# Reading a minibinder interface on a C45 hydrolase

Our target was a peptidase C45 hydrolase domain-containing protein from Bacteria candidate phyla: MYSKKHLPYYEIEGTHSVVGEFIGKTFRAQIQEAISKRKKTIENYESYLPKSHECLEITKKYFPNLILETESTAKAADVEMIDLFFMSNREVYDPEEVWDANHITNGNNPDHCTVVAGYDNGNLVIGHNEDWSAEVIDELYVLKATIGEVTFIGLQYDVVVLGCSATMNNFGLVQCINDLYQTNKIGIPKYYLARAILEAKTLDEAEHIIRSVPRGSGFNHVLAQNGEIRNIEIAGDAIGVQSALHTPYVHTNHYLTEELKMLEKFHTKSSEERYIRATELLKPNMSIEDIKAILADSENKEYPICREDETIGSAIFNPYESKSYFCYGHPCVGEFVEYKL

We began with this 93-residue minibinder: KSLEELLLEAAKEQMEDLRNIYKNLAETSDDKEALEKVREALKEVEEAADKVVKAIREGKDYSTESKKYIELSDKVWEKYYEIREALEREKRR

Folding the sequences together gives this model.
Amino acid sequence: MYSKKHLPYYEIEGTHSVVGEFIGKTFRAQIQEAISKRKKTIENYESYLPKSHECLEITKKYFPNLILETESTAKAADVEMIDLFFMSNREVYDPEEVWDANHITNGNNPDHCTVVAGYDNGNLVIGHNEDWSAEVIDELYVLKATIGEVTFIGLQYDVVVLGCSATMNNFGLVQCINDLYQTNKIGIPKYYLARAILEAKTLDEAEHIIRSVPRGSGFNHVLAQNGEIRNIEIAGDAIGVQSALHTPYVHTNHYLTEELKMLEKFHTKSSEERYIRATELLKPNMSIEDIKAILADSENKEYPICREDETIGSAIFNPYESKSYFCYGHPCVGEFVEYKL
Amino acid sequence: KSLEELLLEAAKEQMEDLRNIYKNLAETSDDKEALEKVREALKEVEEAADKVVKAIREGKDYSTESKKYIELSDKVWEKYYEIREALEREKRR
């Protein structure tokens, strides 16, 4: 199935508006098609728009430049702003479905990701498998964007706001995202929290962004900078933080912070088994090749780390050397392409 | 809101969610033995949740009871996924 095809790569420099316009022009057809499909597949689509408008207004209050970015994309793609914002606002249309297995189990669950971090002679190396539906593998691309003094590079989907997968910026800050299942509410969409962190200059700034805004829900954010790994888990109004300094680290799709485990709506057996296996493979010293081997691991035939139908992309970051590596498809057969930030 | 207030809200909502997944499984699966196992596991989760709620309301340590609740809840979800995977295999035949 998967070949040695490479992810499409783009570079853009400019304001939030310039970046947004670029995305809207580049992916105009895909954005229009995705919105059309969403309107057809969601029963009573229009009934969700009032809640999404509330989320939009809250997000605009706290992240006006990110909303300007989305507005510029909508204009360039010739779509309505609210319809595009809705694509990144899962909390609104699935408030009961995210935590109800009957509404979220359709066979292609996008919430299955793996993050592994280790140290190669004291230098952090962190890897990320992006698990999603195989049918959207061609929505992935690599973007290197410069806005003001911040340059970031990472895995992106063409129809949602930037930052919801794996990204590194020129301050050496890495963000790798894993889904967690919690009770959703009206507030800033988790996708916009992830987007905002791409422009953070430090781990403390990134954590402050999360703590200081009214959240609709949240991800697990595995953040890393200067050898520190900071796991931030979000469950509504609660936040759990773990730090790992010069210690290898794994995260998948369930809460690790004890206080937050009861706030979890559910998690999958796959999440547990990937966490266990990846943890077993950790070593005190781990090269990029060790990280690749873990991301490619399929020893557990029932719940592998490298998932034949769900792993659609992979990333590895070496912030010390300002290097990133991206793989189209799953890493057991794909080829990592090197980029310098 | 305090973490305890969030936990009380979550316990109530999650108990309702677990009851709903059983209802939906009963509507889609013909495997009566598997469904009975889920129903039994659900009762154990409900009992564990009640103990957590009671401990929180009485201002007592709830850590042991919360660990038991989580363990039992995971078993219900595991049984749920086993049934869903079997249903998916039947659809592919």
């Amino acid at each position: 199935m998967y070949s040695k095809k490479h992810l499409p790569y783009y570079e853009i420099e400019g304001t939030h508006s310039v970046v947004g316009e670029f995305i809207g022009k580049t992916f105009r057809a895909q954005i229009q098609e995705a919105i059309s499909k969403r309107k057809k597949t969601i029963e009573n689509y229009e009934s969700y728009l009032p809640k999404s408008h509330e989320c939009l207004e809250i997000t605009k209050k706290y992240f006006p430049n990110l909303i300007l970015e989305t507005e510029s994309t909508a204009k360039a793609a010739d779509v309505e702003m609210i319809d595009l914002f809705f694509m990144s606002n899962r909390e609104v249309y699935d408030p009961e479905e995210v935590w109800d297995a009957n509404h979220i189990t359709n066979g292609n669950n996008p919430d299955h990701c793996t993050v592994v971090a280790g140290y190669d002679n004291g230098n952090l190396v962190i890897g990320h498998n992006e698990d999603w539906s195989a049918e959207v593998i061609d929505e992935l691309y690599v973007l290197k964007a410069t806005i003001g003094e911040v340059t970031f590079i990472g895995l992106q989907y063409d129809v949602v706001v930037l930052g919801c997968s794996a990204t590194m910026n020129n301050f050496g800050l890495v963000q790798c995202i894993n889904d967690l299942y919690q009770t959703n509410k009206i507030g800033i969409p988790k996708y916009y929290l992830a987007r905002a962190i791409l422009e953070a200059k430090t781990l403390d700034e990134a954590e402050h962004i999360i703590r200081s805004v009214p959240r609709g829900s949240g991800f697990n954010h595995v953040l890393a900078q200067n050898g520190e790994i900071r796991n931030i888990e979000i469950a509504g109004d609660a936040i759990g933080v773990q730090s790992a300094l010069h210690t290898p680290y794994v995260h998948t799709n369930h809460y690790l912070t004890e206080e937050l485990k009861m706030l979890e709506k559910f998690h999958t057996k796959s999440s547990e088994e990937r966490y266990i296996r990846a943890t077993e493979l950790l070593k005190p010293n781990m090269s990029i090749e060790d990280i690749k081997a873990i991301l490619a691991d399929s020893e557990n035939k029932e719940y592998p780390i490298c998932r034949e139908d769900e792993t659609i992309g992979s990333a590895i970051f070496n912030p010390y050397e300002s290097k990133s590596y991206f793989c189209y498809g799953h890493p057991c057969v794909g080829e990592f392409v090197e980029y310098k930030l | 809101k305090s973490l305890e207030e969030l936990l009380l809200e979550a316990a109530k909502e999650q108990m309702e969610d677990l009851r709903n997944i059983y209802k939906n499984l009963a509507e889609t699966s013909d495997d009566k033995e598997a469904l009975e196992k889920v129903r039994e596991a659900l009762k154990e989760v409900e009992e564990a949740a009640d103990k957590v709620v009671k401990a929180i309301r009485e201002g007592k340590d709830y850590s042991t009871e919360s660990k038991k609740y989580i363990e039992l809840s995971d078993k219900v979800w595991e049984k749920y996924y086993e049934i869903r995977e079997a249903l998916e295999r039947e659809k592919r035949r």

Let's look at the site. Binder helices 1 and 3 made most of the contacts, lying against a target stretch from E259 to F266 that displayed the greasy side chains of M262 and L263. The binder also reached the target's W99 and A101 on one side, along with T183 and A238. Residue numbers above 93 always belong to the target.

Every structure and outcome here was computed, with no experimental affinity data behind it. Each trial mutated the best design so far, the incumbent, and was compared with it.

## Around the target's M262 and A238

Trial 1 was S66D, in helix 3, where the serine only grazed the target's M262. The change was predicted to hurt binding. The complex could not be placed with confidence, and the incumbent stayed. A charged carboxylate was probably a poor neighbor for methionine.

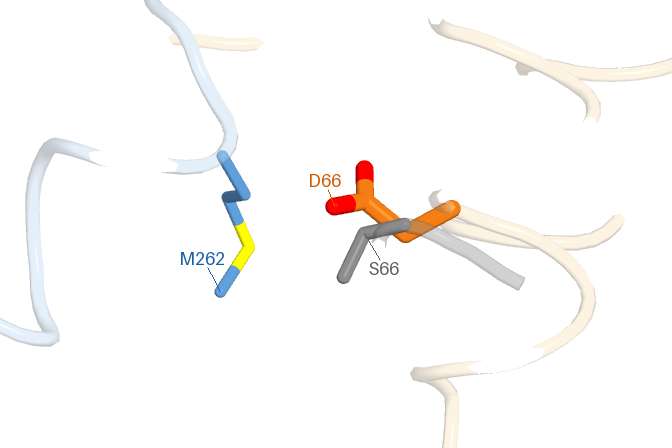
S66D beside the target's M262, with the old side chain in gray, the new one in orange and target residues in blue. Dashes in these pictures mark polar contacts in a single prediction; the description keeps to bonds found in a majority of the models.

Trial 2 was L6F, at a helix 1 leucine resting on the target's D237 and A238. With it swapped in, we had a weaker predicted binder, so it was dropped. No reliable pose emerged; perhaps the rigid ring fitted less easily than leucine.

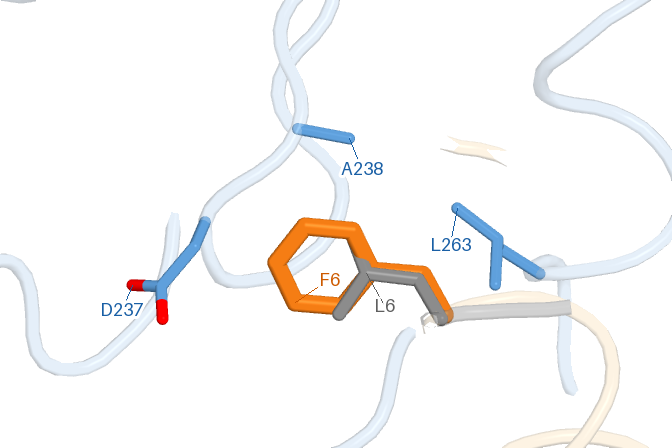
L6F with the target's D237, A238 and L263.

Trial 3 paired Q14R with S66A. Q14, in helix 1, hydrogen-bonded to the target backbone at M262, L263 and E264, while S66 brushed M262. The modeled complex suggested that the pair left binding about unchanged, and the incumbent stayed. Arginine kept only the bond to E264, and alanine packed against M262. A loss and a gain may have canceled.

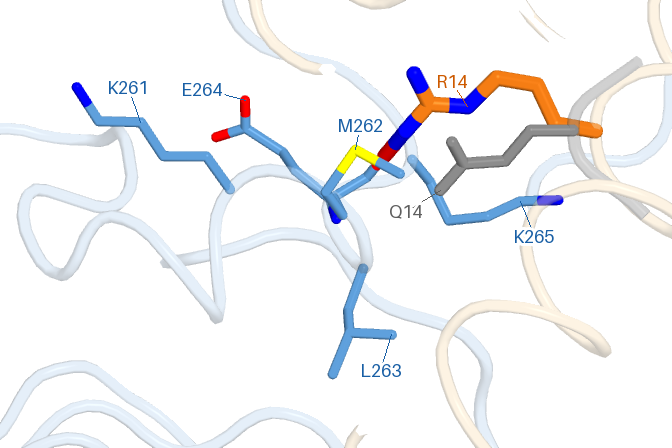
Q14R beside the target's K261 to K265.

Trial 4 combined S66L, at that same light contact, with W77V, at a helix 3 tryptophan lying on the target's F266. What they did, basically, was reduce predicted binding, and neither was kept. The pose became uncertain. Valine may have left an aromatic contact unfilled, or leucine may have crowded M262.

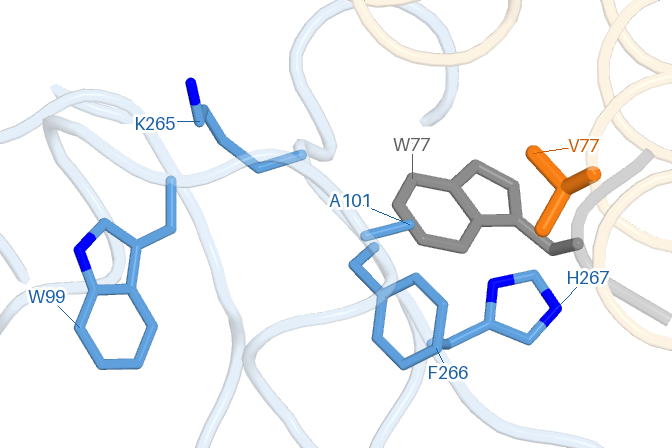
W77V with the target's W99, A101 and K265 to H267.

## Near the target's W99 and T183

Trial 5 was N24K, at a helix 1 asparagine just within reach of the target's N102. As far as predicted binding went, it was neutral and was not adopted. The binder shifted, and lysine lay against the target's E96. Binder Q14 traded its backbone partners for K265, while Y62 met M262 and Y81 met W99. This looked like an exchange of comparable contacts.

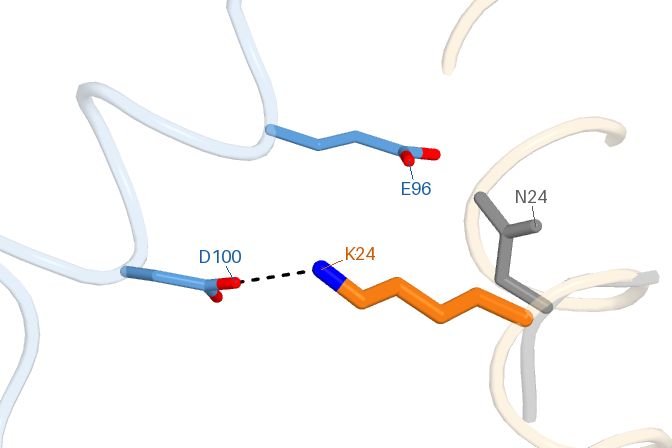
N24K near the target's E96 and D100, with the old binder laid onto the new pose.

Trial 6 joined D17N and Y81K. D17, in helix 1, touched the target's W99 and formed a salt bridge with K265; Y81, in helix 3, skimmed F266, H267 and T268. The changes hurt predicted binding and were discarded, with no dependable pose to inspect. Asparagine could not supply the salt bridge's negative charge, but the new lysine might equally have been responsible.

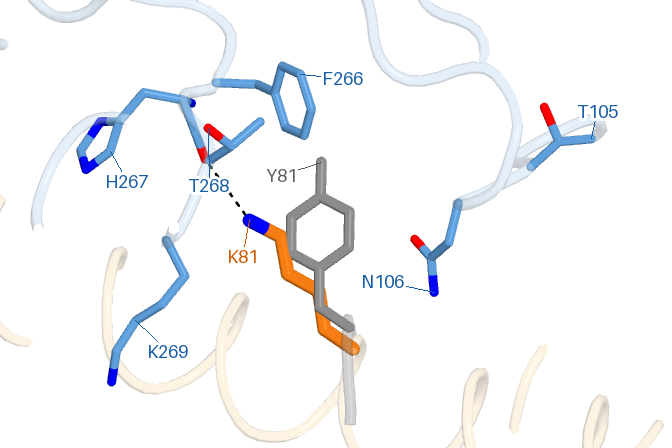
Y81K with the target's T105, N106 and F266 to K269.

Trial 7 was E13R, at a helix 1 glutamate that leaned on and hydrogen-bonded to the target's T183. The swap gave a weaker binder in the prediction, so glutamate stayed. The binder's placement was unclear. Reversing the charge plausibly disrupted that bond and brought a positive group near the target's K265.

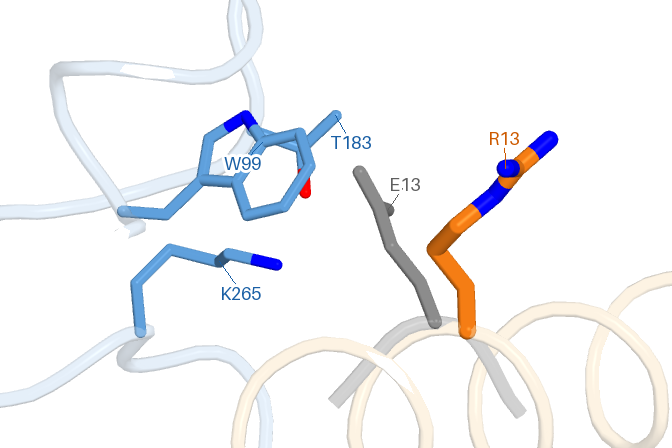
E13R with the target's W99, T183 and K265, the variant laid onto the earlier design's pose.

## The edges of the interface and a binder loop

Trial 8 combined L3D and D74T. L3, at the start of helix 1, packed against the target's E259, and D74, in helix 3, made glancing contact with H267. The modeling suggested looser binding, without a trustworthy pose, and we kept the incumbent. Aspartate beside E259 could have been repelled, although D74T was never tested separately.

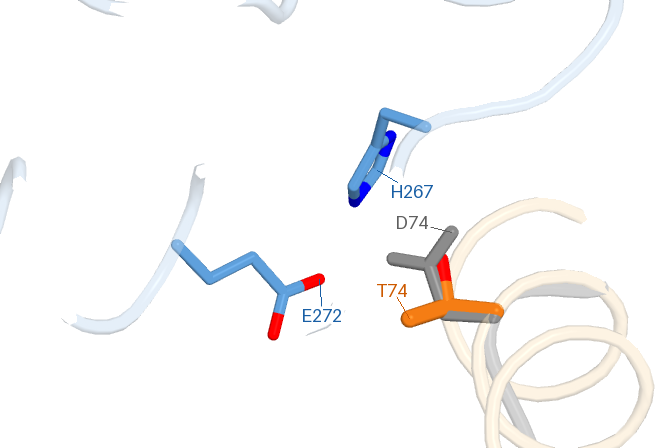
D74T with the target's H267 and E272, the variant laid onto the earlier design's pose.

Trial 9 was D30S, in a binder loop with no lasting target contact. What it did was leave predicted binding about as it was, and it was not retained. Serine made no steady contact either. The pose moved, which the contacts did not explain.

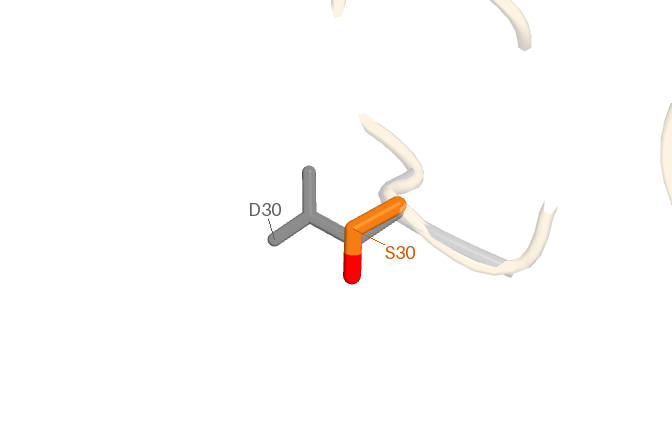
D30S, with the old binder laid onto the new pose and no target residue close enough to draw.

Trial 10 paired L3N, again at the leucine on E259, with Y80I. This helix 3 tyrosine hydrogen-bonded to the backbone of the target's A101 and packed against A101 and T105. For predicted binding, the pair was detrimental and was set aside. No convincing pose was found. Losing either the nonpolar side chain at 3 or the ring at 80 might have mattered.

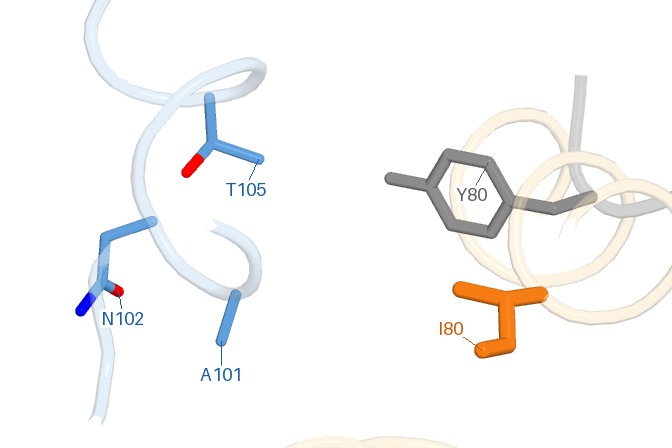
Y80I with the target's A101, N102 and T105.

## Binder helix 1 along E259 to K265

Trial 11 replaced that same leucine on E259 by itself, with L3M. The change was predicted to help binding, and it became the incumbent. Methionine only brushed the target's A238, E259, L260 and L263. Elsewhere, binder I21 gained contact with A101 and W77 with I104, while Q14 lost its bond to L263. A flexible, nonpolar side chain may have let the binder settle differently; the local contacts alone did not explain the gain.

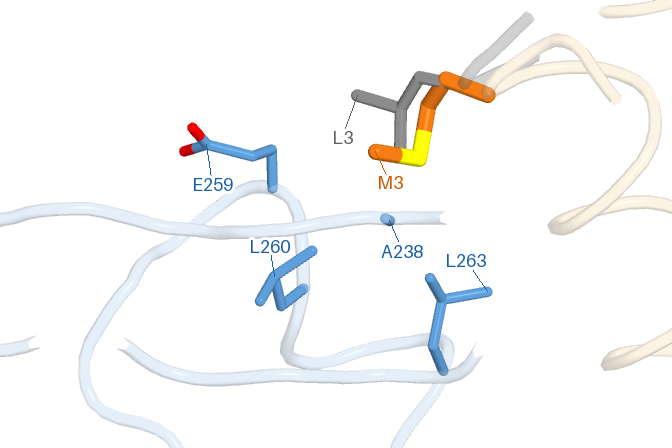
L3M with the target's A238, E259, L260 and L263.

Trial 12 was L7H, at a helix 1 leucine lying on the target's M262 and L263. With this swap, we had a much stronger predicted binder, and a new incumbent. Histidine kept both contacts, packed against E259 and hydrogen-bonded to its backbone. Binder M3 settled onto E259 and S66 onto M262, while L6 left D237 and A238, and I21 left A101. The likely advantage was a ring that could cover a greasy surface and also satisfy a backbone polar group.

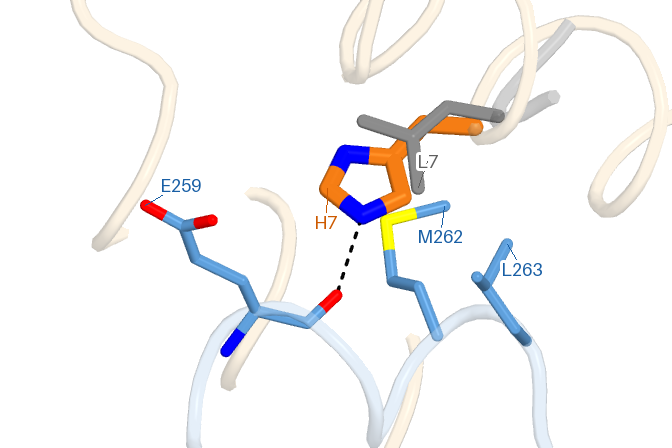
L7H with the target's E259, M262 and L263.

Trial 13 combined E13L and Q14M. By then, E13 had a salt bridge to the target's K265 as well as its hold on T183, and Q14 bonded to the backbone of M262 and E264. The modeling suggested that the pair loosened binding greatly, so it was rejected. No pose was credible. Neither new side chain could replace those polar interactions, a likely cause, though we could not divide the blame.

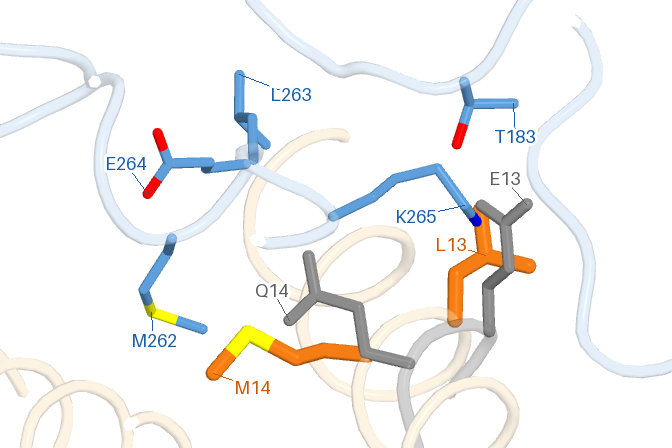
E13L and Q14M with the target's T183 and M262 to K265, the variant laid onto the earlier design's pose.

## Binder helix 3 from K261 to A101

Trial 14 brought I70V and Y81F. I70 sat on the target's K261 and M262, while Y81 just reached P110 and F266. What the pair did was boost predicted binding, and both were carried forward. Valine preserved isoleucine's contacts, and phenylalanine packed against F266 and T268. Closer aromatic packing may have helped, though neither mutation was isolated. The gain came despite binder D74 approaching the similarly charged E264.

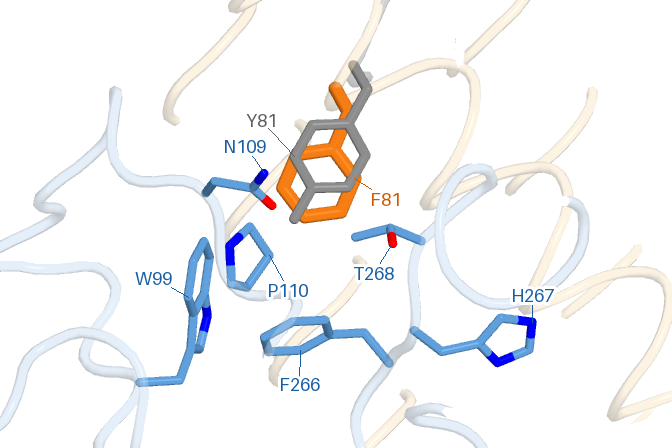
Y81F with the target's W99, N109, P110 and F266 to T268.

Trial 15 combined Y69F and S73K. Y69 rested on the target's M262, and S73 had no regular target partner. As far as predicted binding went, this was beneficial, and both entered the incumbent. Phenylalanine stayed on M262, lysine hydrogen-bonded to the backbone of E264, and binder N20 gained contact with W99. Lysine's longer reach was a plausible reason, but losing the tyrosine hydroxyl might also have contributed.

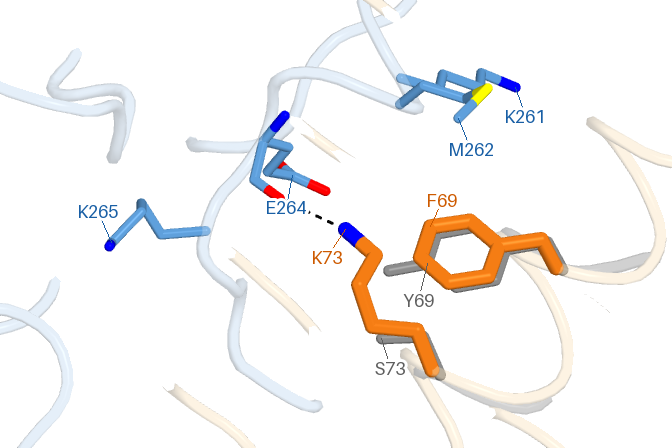
S73K and Y69F with the target's K261, M262, E264 and K265.

Trial 16 was Y80F, at the tyrosine that still touched the target's A101 and bonded to its backbone. The change was predicted to be neutral, so tyrosine stayed. Phenylalanine had no stable target contact. However, binder L25 met I104, and F81 and R84 met W99 as N20 left it. Those new contacts may have made up for the missing hydroxyl.

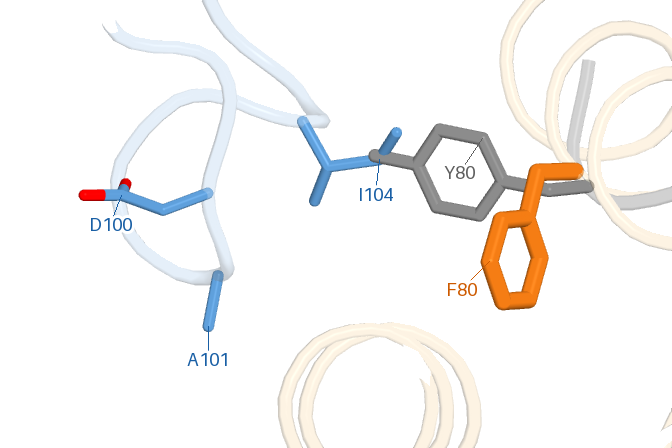
Y80F with the target's D100, A101 and I104.

## The whole interface

The best design overall came from trial 15 and carried L3M, L7H, Y69F, I70V, S73K and Y81F. It was predicted to bind far better than the start, with a confidently modeled interface.

Its sequence was: KSMEELHLEAAKEQMEDLRNIYKNLAETSDDKEALEKVREALKEVEEAADKVVKAIREGKDYSTESKKFVELKDKVWEKYFEIREALEREKRR

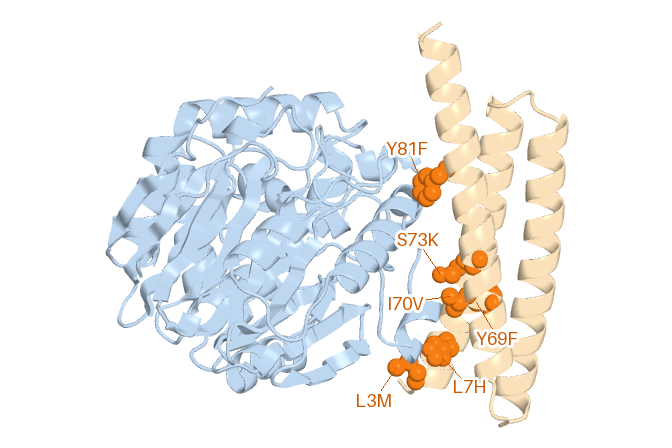
The final complex, with the target in pale blue, the binder in pale orange and side chains that differ from the start as orange spheres.

So what did this target want? The predictions favored nonpolar cover for its M262 and L263, supplied by binder A10, V52, F69 and V70, with methionine at position 3 against E259. They also favored side chains that bonded to the backbone of that stretch: H7 to E259, Q14 to M262 and E264, and K73 to E264. Histidine at 7, which both packed and bonded, gave the largest predicted gain.

Nearby, the favored design kept acidic residues at binder positions 13 and 17, facing the target's T183 and K265. It used aromatic rings at 77 and 81 against W99, I104 and F266, and tyrosine at 80 against A101, although that hydroxyl proved dispensable in the model.

The predictions argued against aspartate at 66, phenylalanine at 6, arginine at 13, and making 13 and 14 both nonpolar. More tentatively, since these came in pairs, they disfavored short polar residues at 3, neutralizing 17, leucine at 66, and giving up the rings at 77, 80 or 81.